# Designing a nanobody against a Streptomyces GerMN domain-containing protein

The target is a GerMN domain-containing protein from Streptomyces.

Target sequence: MTRGARLYFASGSGLRAVPLIDRDVSNLDAVMKLLSQGPSSAEQREGLTTLIQGVSGYAVTGDGPRVTVRLEGPYWAAERDQATGQLVCTLASFQSVREAEVRADDVEVTVRPGEGPTLGPLRCAEFLGR

Starting nanobody, numbered sequentially rather than by an antibody scheme: EVQLQASGGGFVQPGGSLRLSCAASGYTGSIYFVGWFRQAPGKEREFVSAINVGGGGYTYYADSVKGRFTISRDNSKNTVYLQMNSLRAEDTATYYCAPLTGGGFITKAEYYDYWGQGTQVTVSS

Here is the predicted structure of the unmutated complex.
């Protein structure tokens, strides 16, 4: 379940991936909770933070390379923003571990806020290098 | 970097109206939304309304103010307005505006930065 998946956190030099270890994560919804909890103390000392906070009322489904995130509240994705990048890259990583024939680079994430426009499809590569 | 200055508060009777203004100065970078929040004594800041200022003009309202408050913008003046009608005692608070300068949840104060001074709105009979 958690083997090979990565959590992506924000930093001063862009998104940083860390192993999804020592956590029992069996579904995409649980990944959202981990992003909200943020990096460990050691990871914080390395400058990692989470910009995904106050996440409540969500559902995440994955089917092959397509992941859909439904959010209770309104959400906005800015060009290359790290908050959206945390979401997209982490879900892409986890979906590629969940479904062996799916490569993380091919995962397309669509965000459906509770109010406002549907966002995406988005790929992790759009947020890397920031 | 940027602080948005709220103004236009005052004293008003129940059922009355006020128009708040949120003016930006000293910044021309990317602001995606301007959000209005309010805080009554002893309470946390609560979301009131937000408007997309970069493109589509999307607006959002807290359920408690829908139908009574209208948010709008004047692009030429870099100013956002909050028209508050049918005011009630529970609308009494300090009102703040702030920019959303990155992605995030539009209704959550922790995604907004550069908070300026608020403006007091007092609704009393």
């Amino acid at each position: 379940m958690t083997r090979g998946a990565r959590l992506y956190f924000a930093s001063g030099s862009g998104l940083r991936a860390v192993p999804l270890i020592d956590r029992d994560v069996s579904n995409l919804d649980a990944v959202m909770k981990l992003l909200s909890q943020g990096p460990s103390s050691a990871e914080q000392r390395e400058g990692l933070t989470t910009l995904i906070q106050g996440v409540s009322g969500y559902a995440v489904t994955g089917d092959g390379p397509r992941v859909t995130v439904r959010l209770e509240g309104p959400y906005w994705a800015a060009e290359r923003d790290q908050a959206t990048g945390q979401l997209v890259c982490t879900l892409a990583s986890f979906q590629s571990v969940r479904e062996a024939e799916v490569r993380a680079d091919d995962v397309e994430v669509t965000v459906r806020p509770g109010e406002g426009p549907t966002l995406g499809p988005l790929r992790c590569a759009e947020f890397l290098g920031r | 970097e940027v602080q948005l200055q709220a103004s236009g508060g005052g004293f008003v009777q129940p059922g009355g109206s006020l128009r708040l203004s949120c003016a930006a100065s000293g910044y021309t970078g990317s602001i995606y939304f301007v959000g209005w929040f309010r805080q009554a004594p002893g309470k946390e800041r609560e979301f009131v309304s937000a408007i997309n200022v970069g493109g589509g003009g999307y607006t959002y309202y807290a359920d408690s103010v829908k139908g009574r408050f209208t948010i709008s913008r004047d692009n030429s003046k870099n100013t956002v307005y909050l028209q508050m009608n049918s005011l009630r005692a529970e609308d009494t608070a300090t009102y703040y505006c702030a920019p959303l300068t990155g992605g995030g949840f539009i209704t959550k104060a922790e995604y907004y930065d550069y908070w300026g001074q608020g403006t007091q709105v007092t609704v009393s009979s």

All structures and binding outcomes here are computed predictions, and none has been measured.

1. The first variant combines Phe33Glu in the binder's CDR1 loop with Gly104Phe in CDR3. Phe33 rests against target Trp76, and Gly104 shares a backbone hydrogen bond with that residue. The pair is predicted to impair binding severely, and no reliable complex emerges. A charge beside the tryptophan or a bulky ring at the backbone contact could be responsible.

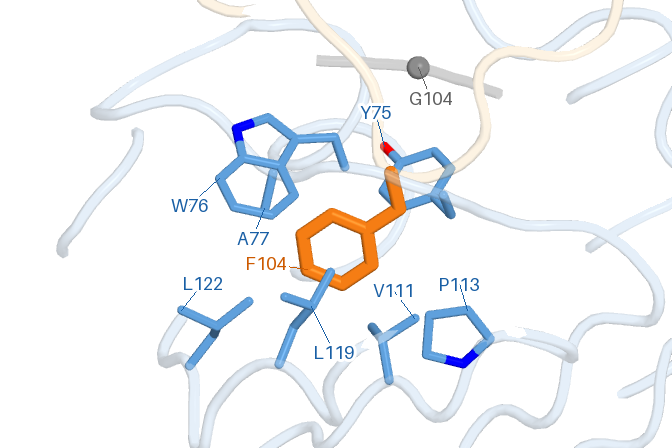
Gly104Phe near target Tyr75, Trp76 and Ala77, with the old residue gray, the new one orange and the target's residues blue. Dashes in these pictures mark polar contacts in a single prediction; the description keeps to bonds found in a majority of the models.

2. Phe105His and Ile106Val alter neighbors in CDR3. Phe105 touches target Val55, Leu71 and Tyr75, while Ile106 lies against target Pro74, Tyr75 and Trp76 and hydrogen-bonds to the Pro74 backbone. Together the swaps are predicted to be very harmful. The binder's placement becomes uncertain, perhaps because both remove hydrophobic surface from a largely nonpolar patch.

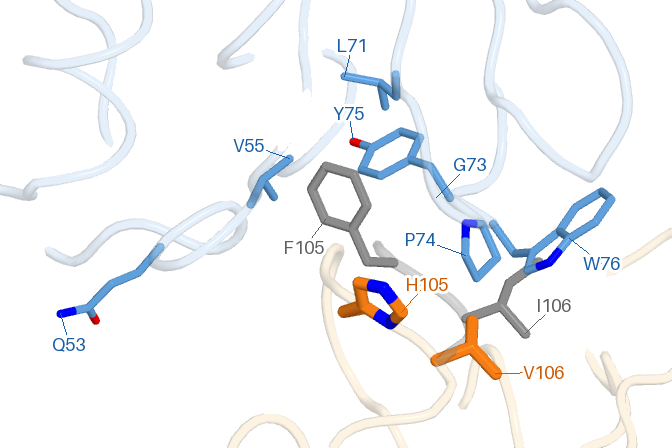
Phe105His and Ile106Val among target Val55, Leu71, Pro74 and Tyr75.

3. In CDR1, Tyr32Phe removes a hydroxyl and Phe33Leu removes an aromatic ring. Both original residues contact target Trp76, and Tyr32 also reaches target Ala78. The swaps are predicted to impair binding greatly, leaving no dependable structure. The fit around Trp76 may be sensitive to shape, but neither swap can be blamed alone.

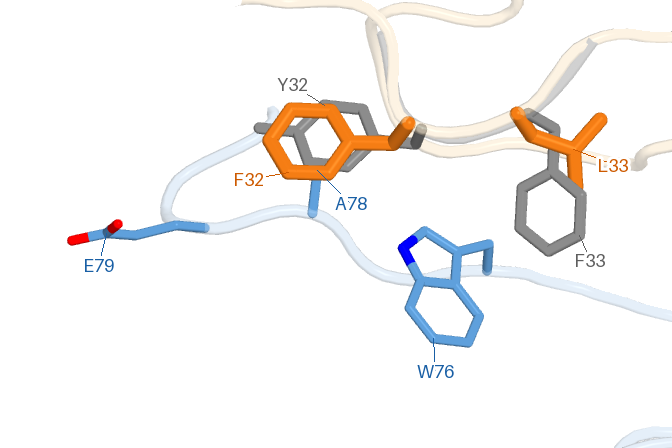
Tyr32Phe and Phe33Leu beside target Trp76 and Ala78.

4. Gly103Ala and Gly104Ser add small side chains to CDR3. Gly103 grazes target residues Tyr75 to Ala78, Asp81, Ala83 and Thr84, and Gly104 bonds to the target's Trp76 backbone. This variant is predicted to be very harmful and has no well-defined binding mode. At least one position may lack room for its new side chain or need a backbone shape that it disfavors.

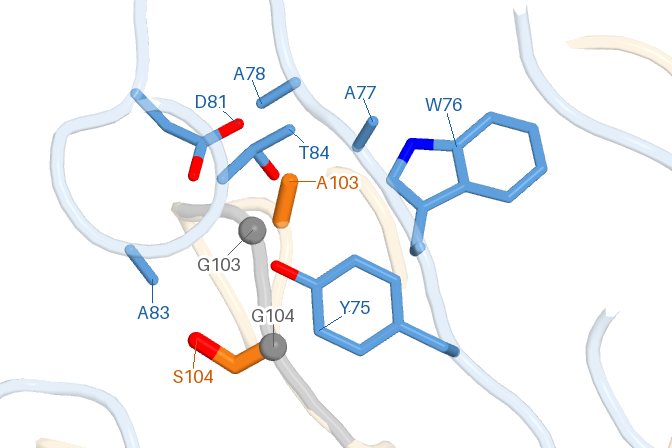
Gly103Ala and Gly104Ser near target Trp76, Ala77 and Asp81.

5. Gly103Val changes only the glycine that skims the target around Ala77, Asp81 and Ala83. By itself, it is predicted to impair binding severely. No trustworthy complex shows why, but valine's branched, wholly nonpolar side chain may suit this spot in the loop poorly.

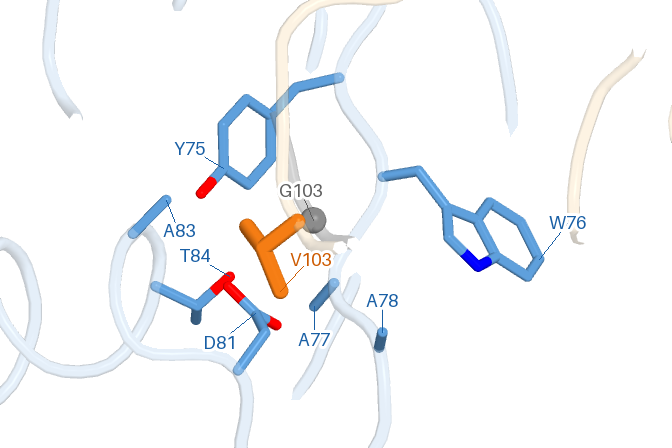
Gly103Val facing target Ala77, Asp81 and Ala83.

6. Phe33Tyr adds a hydroxyl to the ring against target Trp76. Tyr111Phe takes one from a CDR3 residue that touches target Leu51 and Gln53 and hydrogen-bonds to their backbones. The combination is predicted to be highly harmful, and the binder cannot be placed with confidence. Crowding at position 33 and lost hydrogen bonding at 111 are both plausible causes.

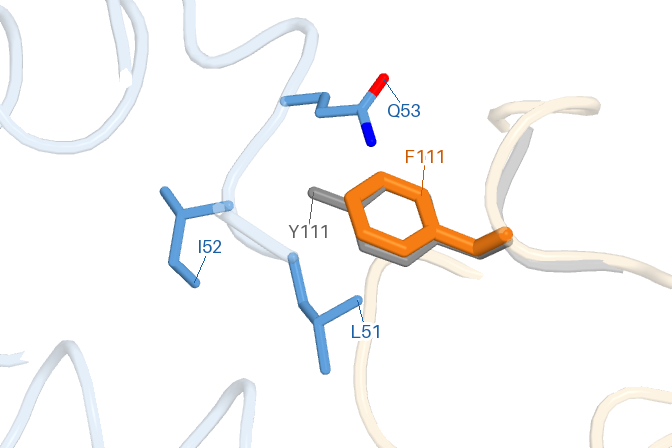
Tyr111Phe beside target Leu51, Ile52 and Gln53.

7. Phe105Tyr, again made in the starting design, adds a hydroxyl to the ring touching target Val55, Leu71 and Tyr75. It is predicted to improve binding and gives the best design so far. Tyr105 keeps the Val55 and Tyr75 contacts, loses Leu71 and hydrogen-bonds to the backbone of target Glu72. Elsewhere, binder Ile106 parts from target Tyr75, and binder Tyr111 from target Leu51. The new bond, added to a ring that still packs, probably outweighs these losses.

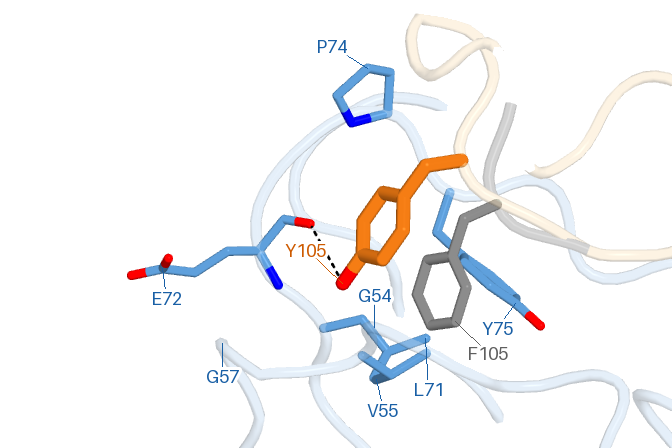
Phe105Tyr among target Val55, Leu71, Glu72 and Tyr75.

8. Tyr105Gln replaces that tyrosine, with its contacts to target Val55, Glu72 and Tyr75, and Thr107Ser trims a CDR3 side chain resting on target Pro74. The swaps are predicted to impair binding sharply, with no credible complex. Glutamine can hydrogen-bond but lacks a broad ring, so lost packing is a likely contributor.

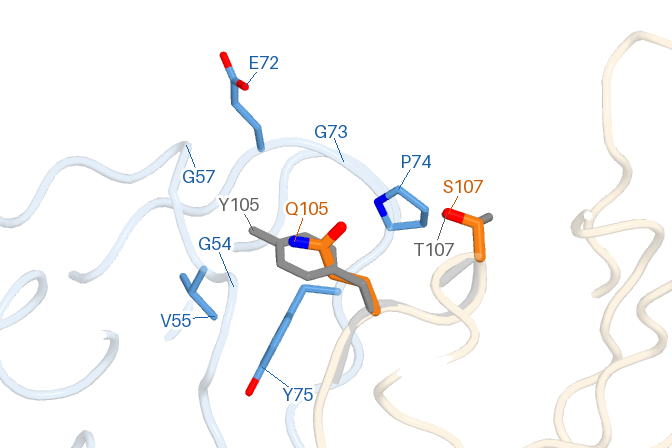
Tyr105Gln and Thr107Ser near target Val55, Glu72, Pro74 and Tyr75.

9. Gly104Trp puts the largest side chain where the binder's backbone bonds to target Trp76. The swap is predicted to be very harmful and leaves the binding mode unresolved. As with phenylalanine and serine in the earlier pairs, a side chain here may keep the two backbones from meeting.

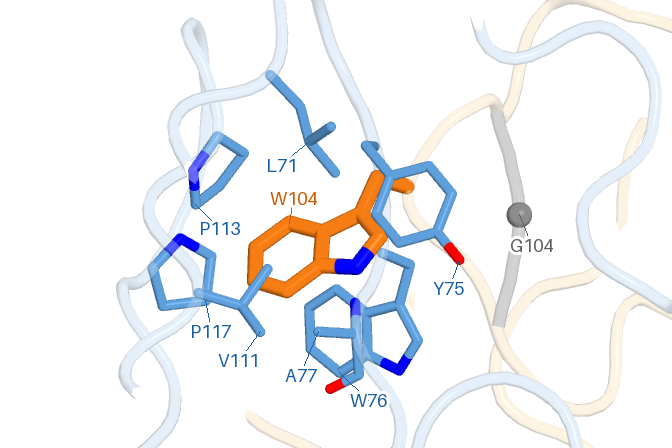
Gly104Trp beside target Tyr75, Trp76 and Ala77.

10. Leu100Phe enlarges a CDR3 residue that only brushes target Trp76. It is predicted to impair binding, so leucine stays. The new ring does settle against Trp76, and binder Lys108 gains a hydrogen bond to the backbone of target Gly54. These added contacts do not explain the result.

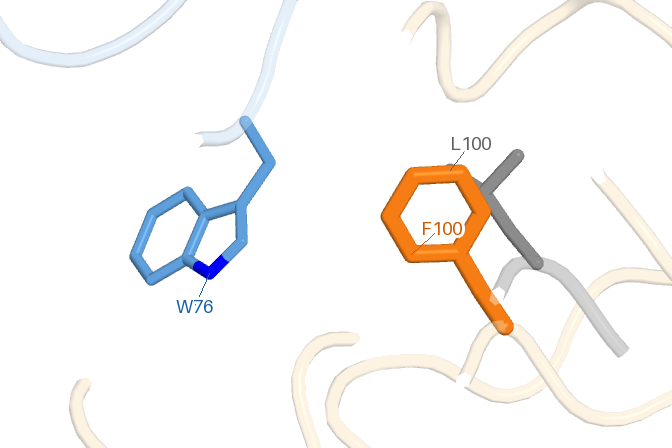
Leu100Phe next to target Trp76.

11. Phe33Ile replaces the ring against target Trp76 with a branched aliphatic group, and Thr107Asp brings a negative charge to the contact with target Pro74. The pair is predicted to be helpful, and both swaps join Tyr105 in the best design so far. Each new residue keeps its predecessor's partner. Binder Leu100 now meets target Trp76, and binder Tyr58 and Tyr60 gain contact with target Gly116. Meanwhile, binder Tyr32 leaves target Trp76 and Ala78, and Tyr58 also leaves Trp76. The interface may be settling into a better fit, though the credit cannot be divided between the swaps.

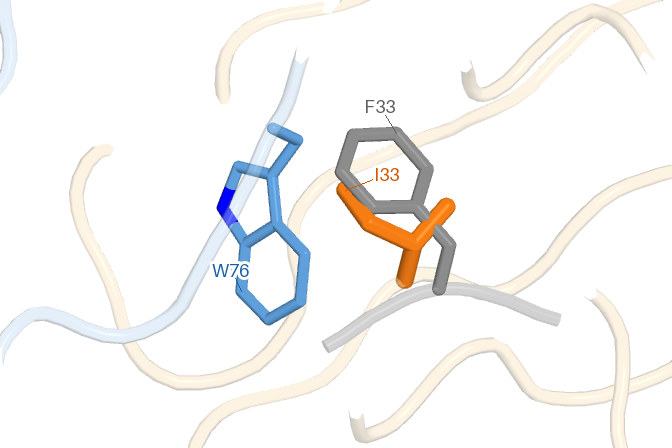
Phe33Ile against target Trp76.

12. Gly102Ala and Gly103Val replace adjacent CDR3 glycines. Gly102 lightly touches target Trp76, Ala77 and Asp81, and the Gly103 backbone now hydrogen-bonds to Asp81. The variant is predicted to impair binding greatly and yields no reliable arrangement. Given variant 5, the valine could be enough to cause this, leaving the alanine's effect unknown.

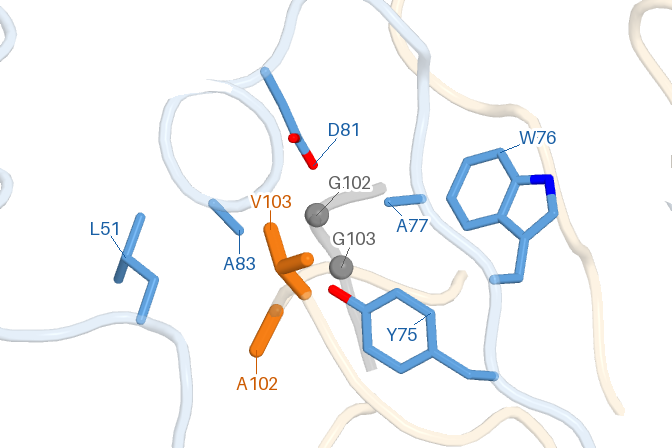
Gly102Ala and Gly103Val near target Trp76, Ala77 and Asp81.

13. Tyr58Thr shortens a CDR2 residue lying along target Glu115, Gly116 and Pro117, while Asp107Tyr enlarges the residue against target Pro74. These swaps are predicted to be very harmful, and the binder's position is uncertain. Threonine may fall short of the target loop, or tyrosine may be too bulky at position 107.

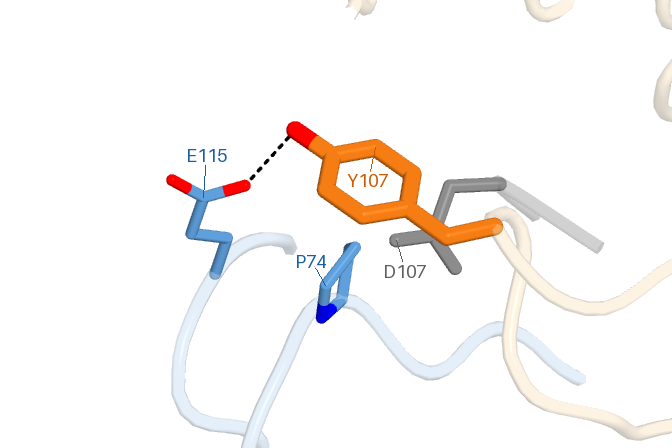
Asp107Tyr beside target Pro74 and Glu115.

14. Gly103Pro changes the residue whose backbone bonds to target Asp81, and Tyr111Thr changes the one bonded to the backbone of target Gln53. Together they are predicted to improve binding, and both are carried forward. The two hydrogen bonds disappear, and Thr111 makes no lasting contact, but Pro103 nestles against target Ala77 and Ala83. Binder Tyr32 returns to target Trp76 and Ala78, and binder Tyr105 adds a bond to the backbone of target Ser56. Proline may hold the loop in a suitable shape that valine does not, although the swap at 111 could also contribute.

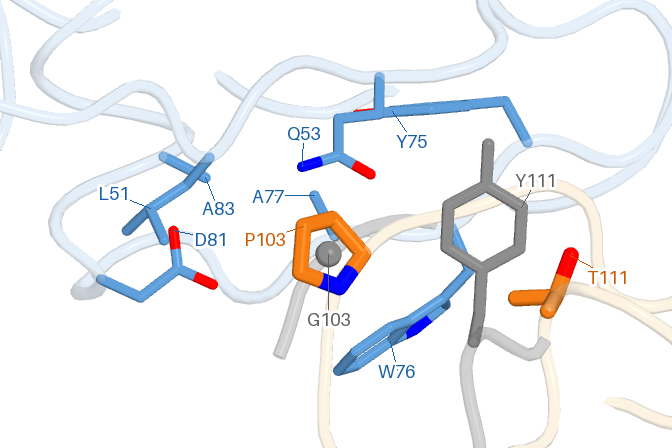
Gly103Pro and Tyr111Thr with target Gln53, Ala77, Asp81 and Ala83.

15. Gly102Ala adds a methyl group where the binder grazes target Trp76, and Pro103Val replaces the ring against target Ala77 and Ala83. The pair is predicted to be severely harmful, with no convincing complex. Every variant with valine at 103 has fared this way, which again points to that residue.

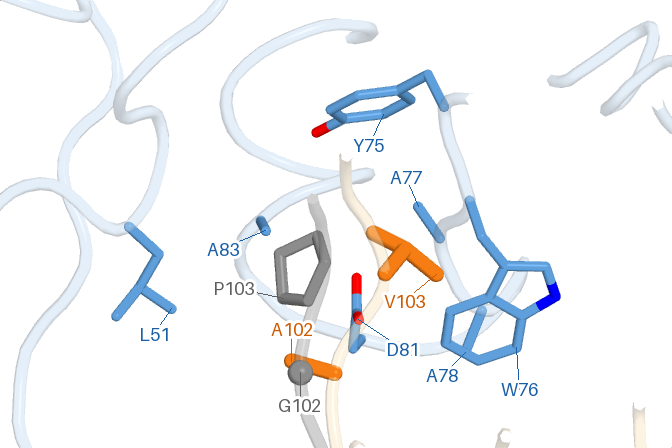
Gly102Ala and Pro103Val near target Trp76, Ala77 and Ala83.

16. Pro103Thr puts a polar side chain at the same contact with target Ala77 and Ala83. The swap is predicted to impair binding, so proline remains. Thr103 keeps both contacts, reaches target Tyr75, and hydrogen-bonds to the target's Asp81 and Ala78 backbone. At target Trp76, binder Asn52 gains contact and binder Leu100 loses it. The hydrogen bonds may explain why threonine retains a defined complex where the similarly shaped valine does not, yet they may not make up for proline's rigidity.

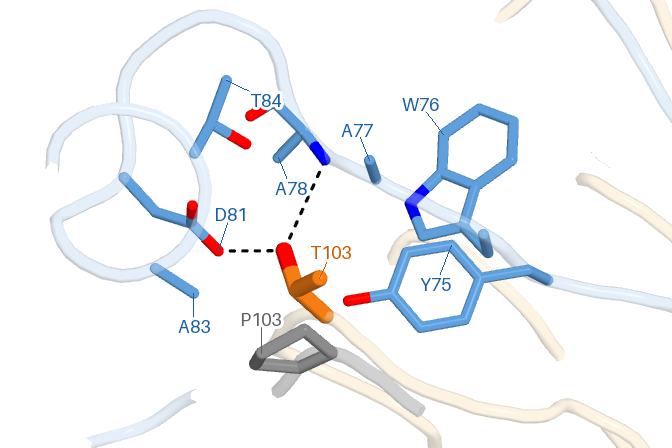
Pro103Thr among target Tyr75, Ala77, Ala78, Asp81 and Ala83.

17. Asn52Val places a nonpolar side chain in CDR2, where asparagine makes only glancing contact with target Trp76. It is predicted to be harmless but to offer no clear gain, so it is not kept. Valine touches Trp76 just as lightly, which probably explains why little changes.

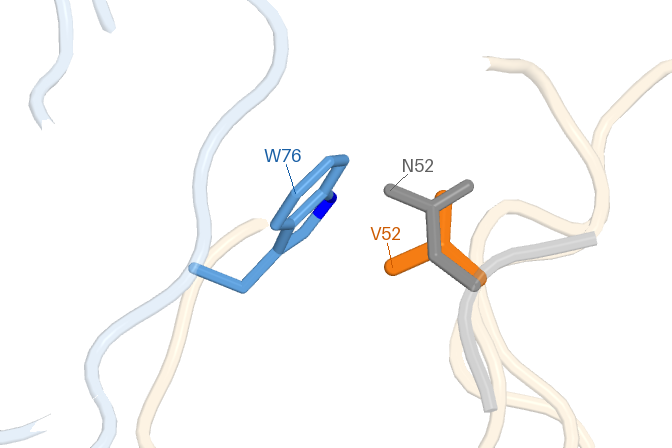
Asn52Val near target Trp76.

The best design overall is variant 14, carrying Phe33Ile, Gly103Pro, Phe105Tyr, Thr107Asp and Tyr111Thr. These swaps are predicted to improve binding greatly over the starting nanobody, with moderate confidence in the modelled interface.

Final sequence: EVQLQASGGGFVQPGGSLRLSCAASGYTGSIYIVGWFRQAPGKEREFVSAINVGGGGYTYYADSVKGRFTISRDNSKNTVYLQMNSLRAEDTATYYCAPLTGPGYIDKAETYDYWGQGTQVTVSS

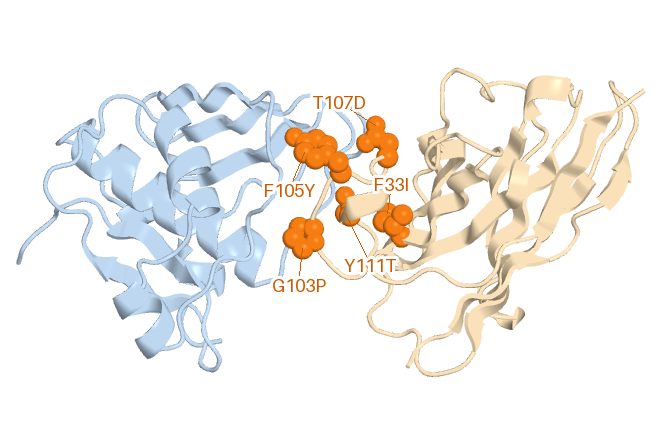
The whole final complex, with the target pale blue, the binder pale orange and the side chains that differ from the start as orange spheres.

The predictions favor a binder whose CDR3 runs closely along target residues Pro74 to Ala77, held by backbone hydrogen bonds from binder Gly104 to Trp76 and from binder Ile106 to Pro74. They favor glycine at 104 and proline at 103, against target Ala77 and Ala83. At 105 they favor tyrosine, the only gain traced to a single swap: it packs against target Val55 and Tyr75 while bonding to the target backbone at Ser56 and Glu72.

Around this core, binder Tyr32, Ile33 and Leu100 offer aromatic and aliphatic surfaces to target Trp76, and the rings of binder Tyr58 and Tyr60 cover the target loop from Glu115 to Pro117. Aspartate is accommodated at binder position 107, and position 111 need not touch the target, though both observations come from paired swaps.

In the binder, the predictions argue against valine or threonine at 103, bulk at 104 and phenylalanine at 100. Less certainly, they disfavor histidine or glutamine at 105 and losing the ring at 58. Extra contacts alone do not ensure better predicted binding, and the shape of CDR3 appears to matter at least as much.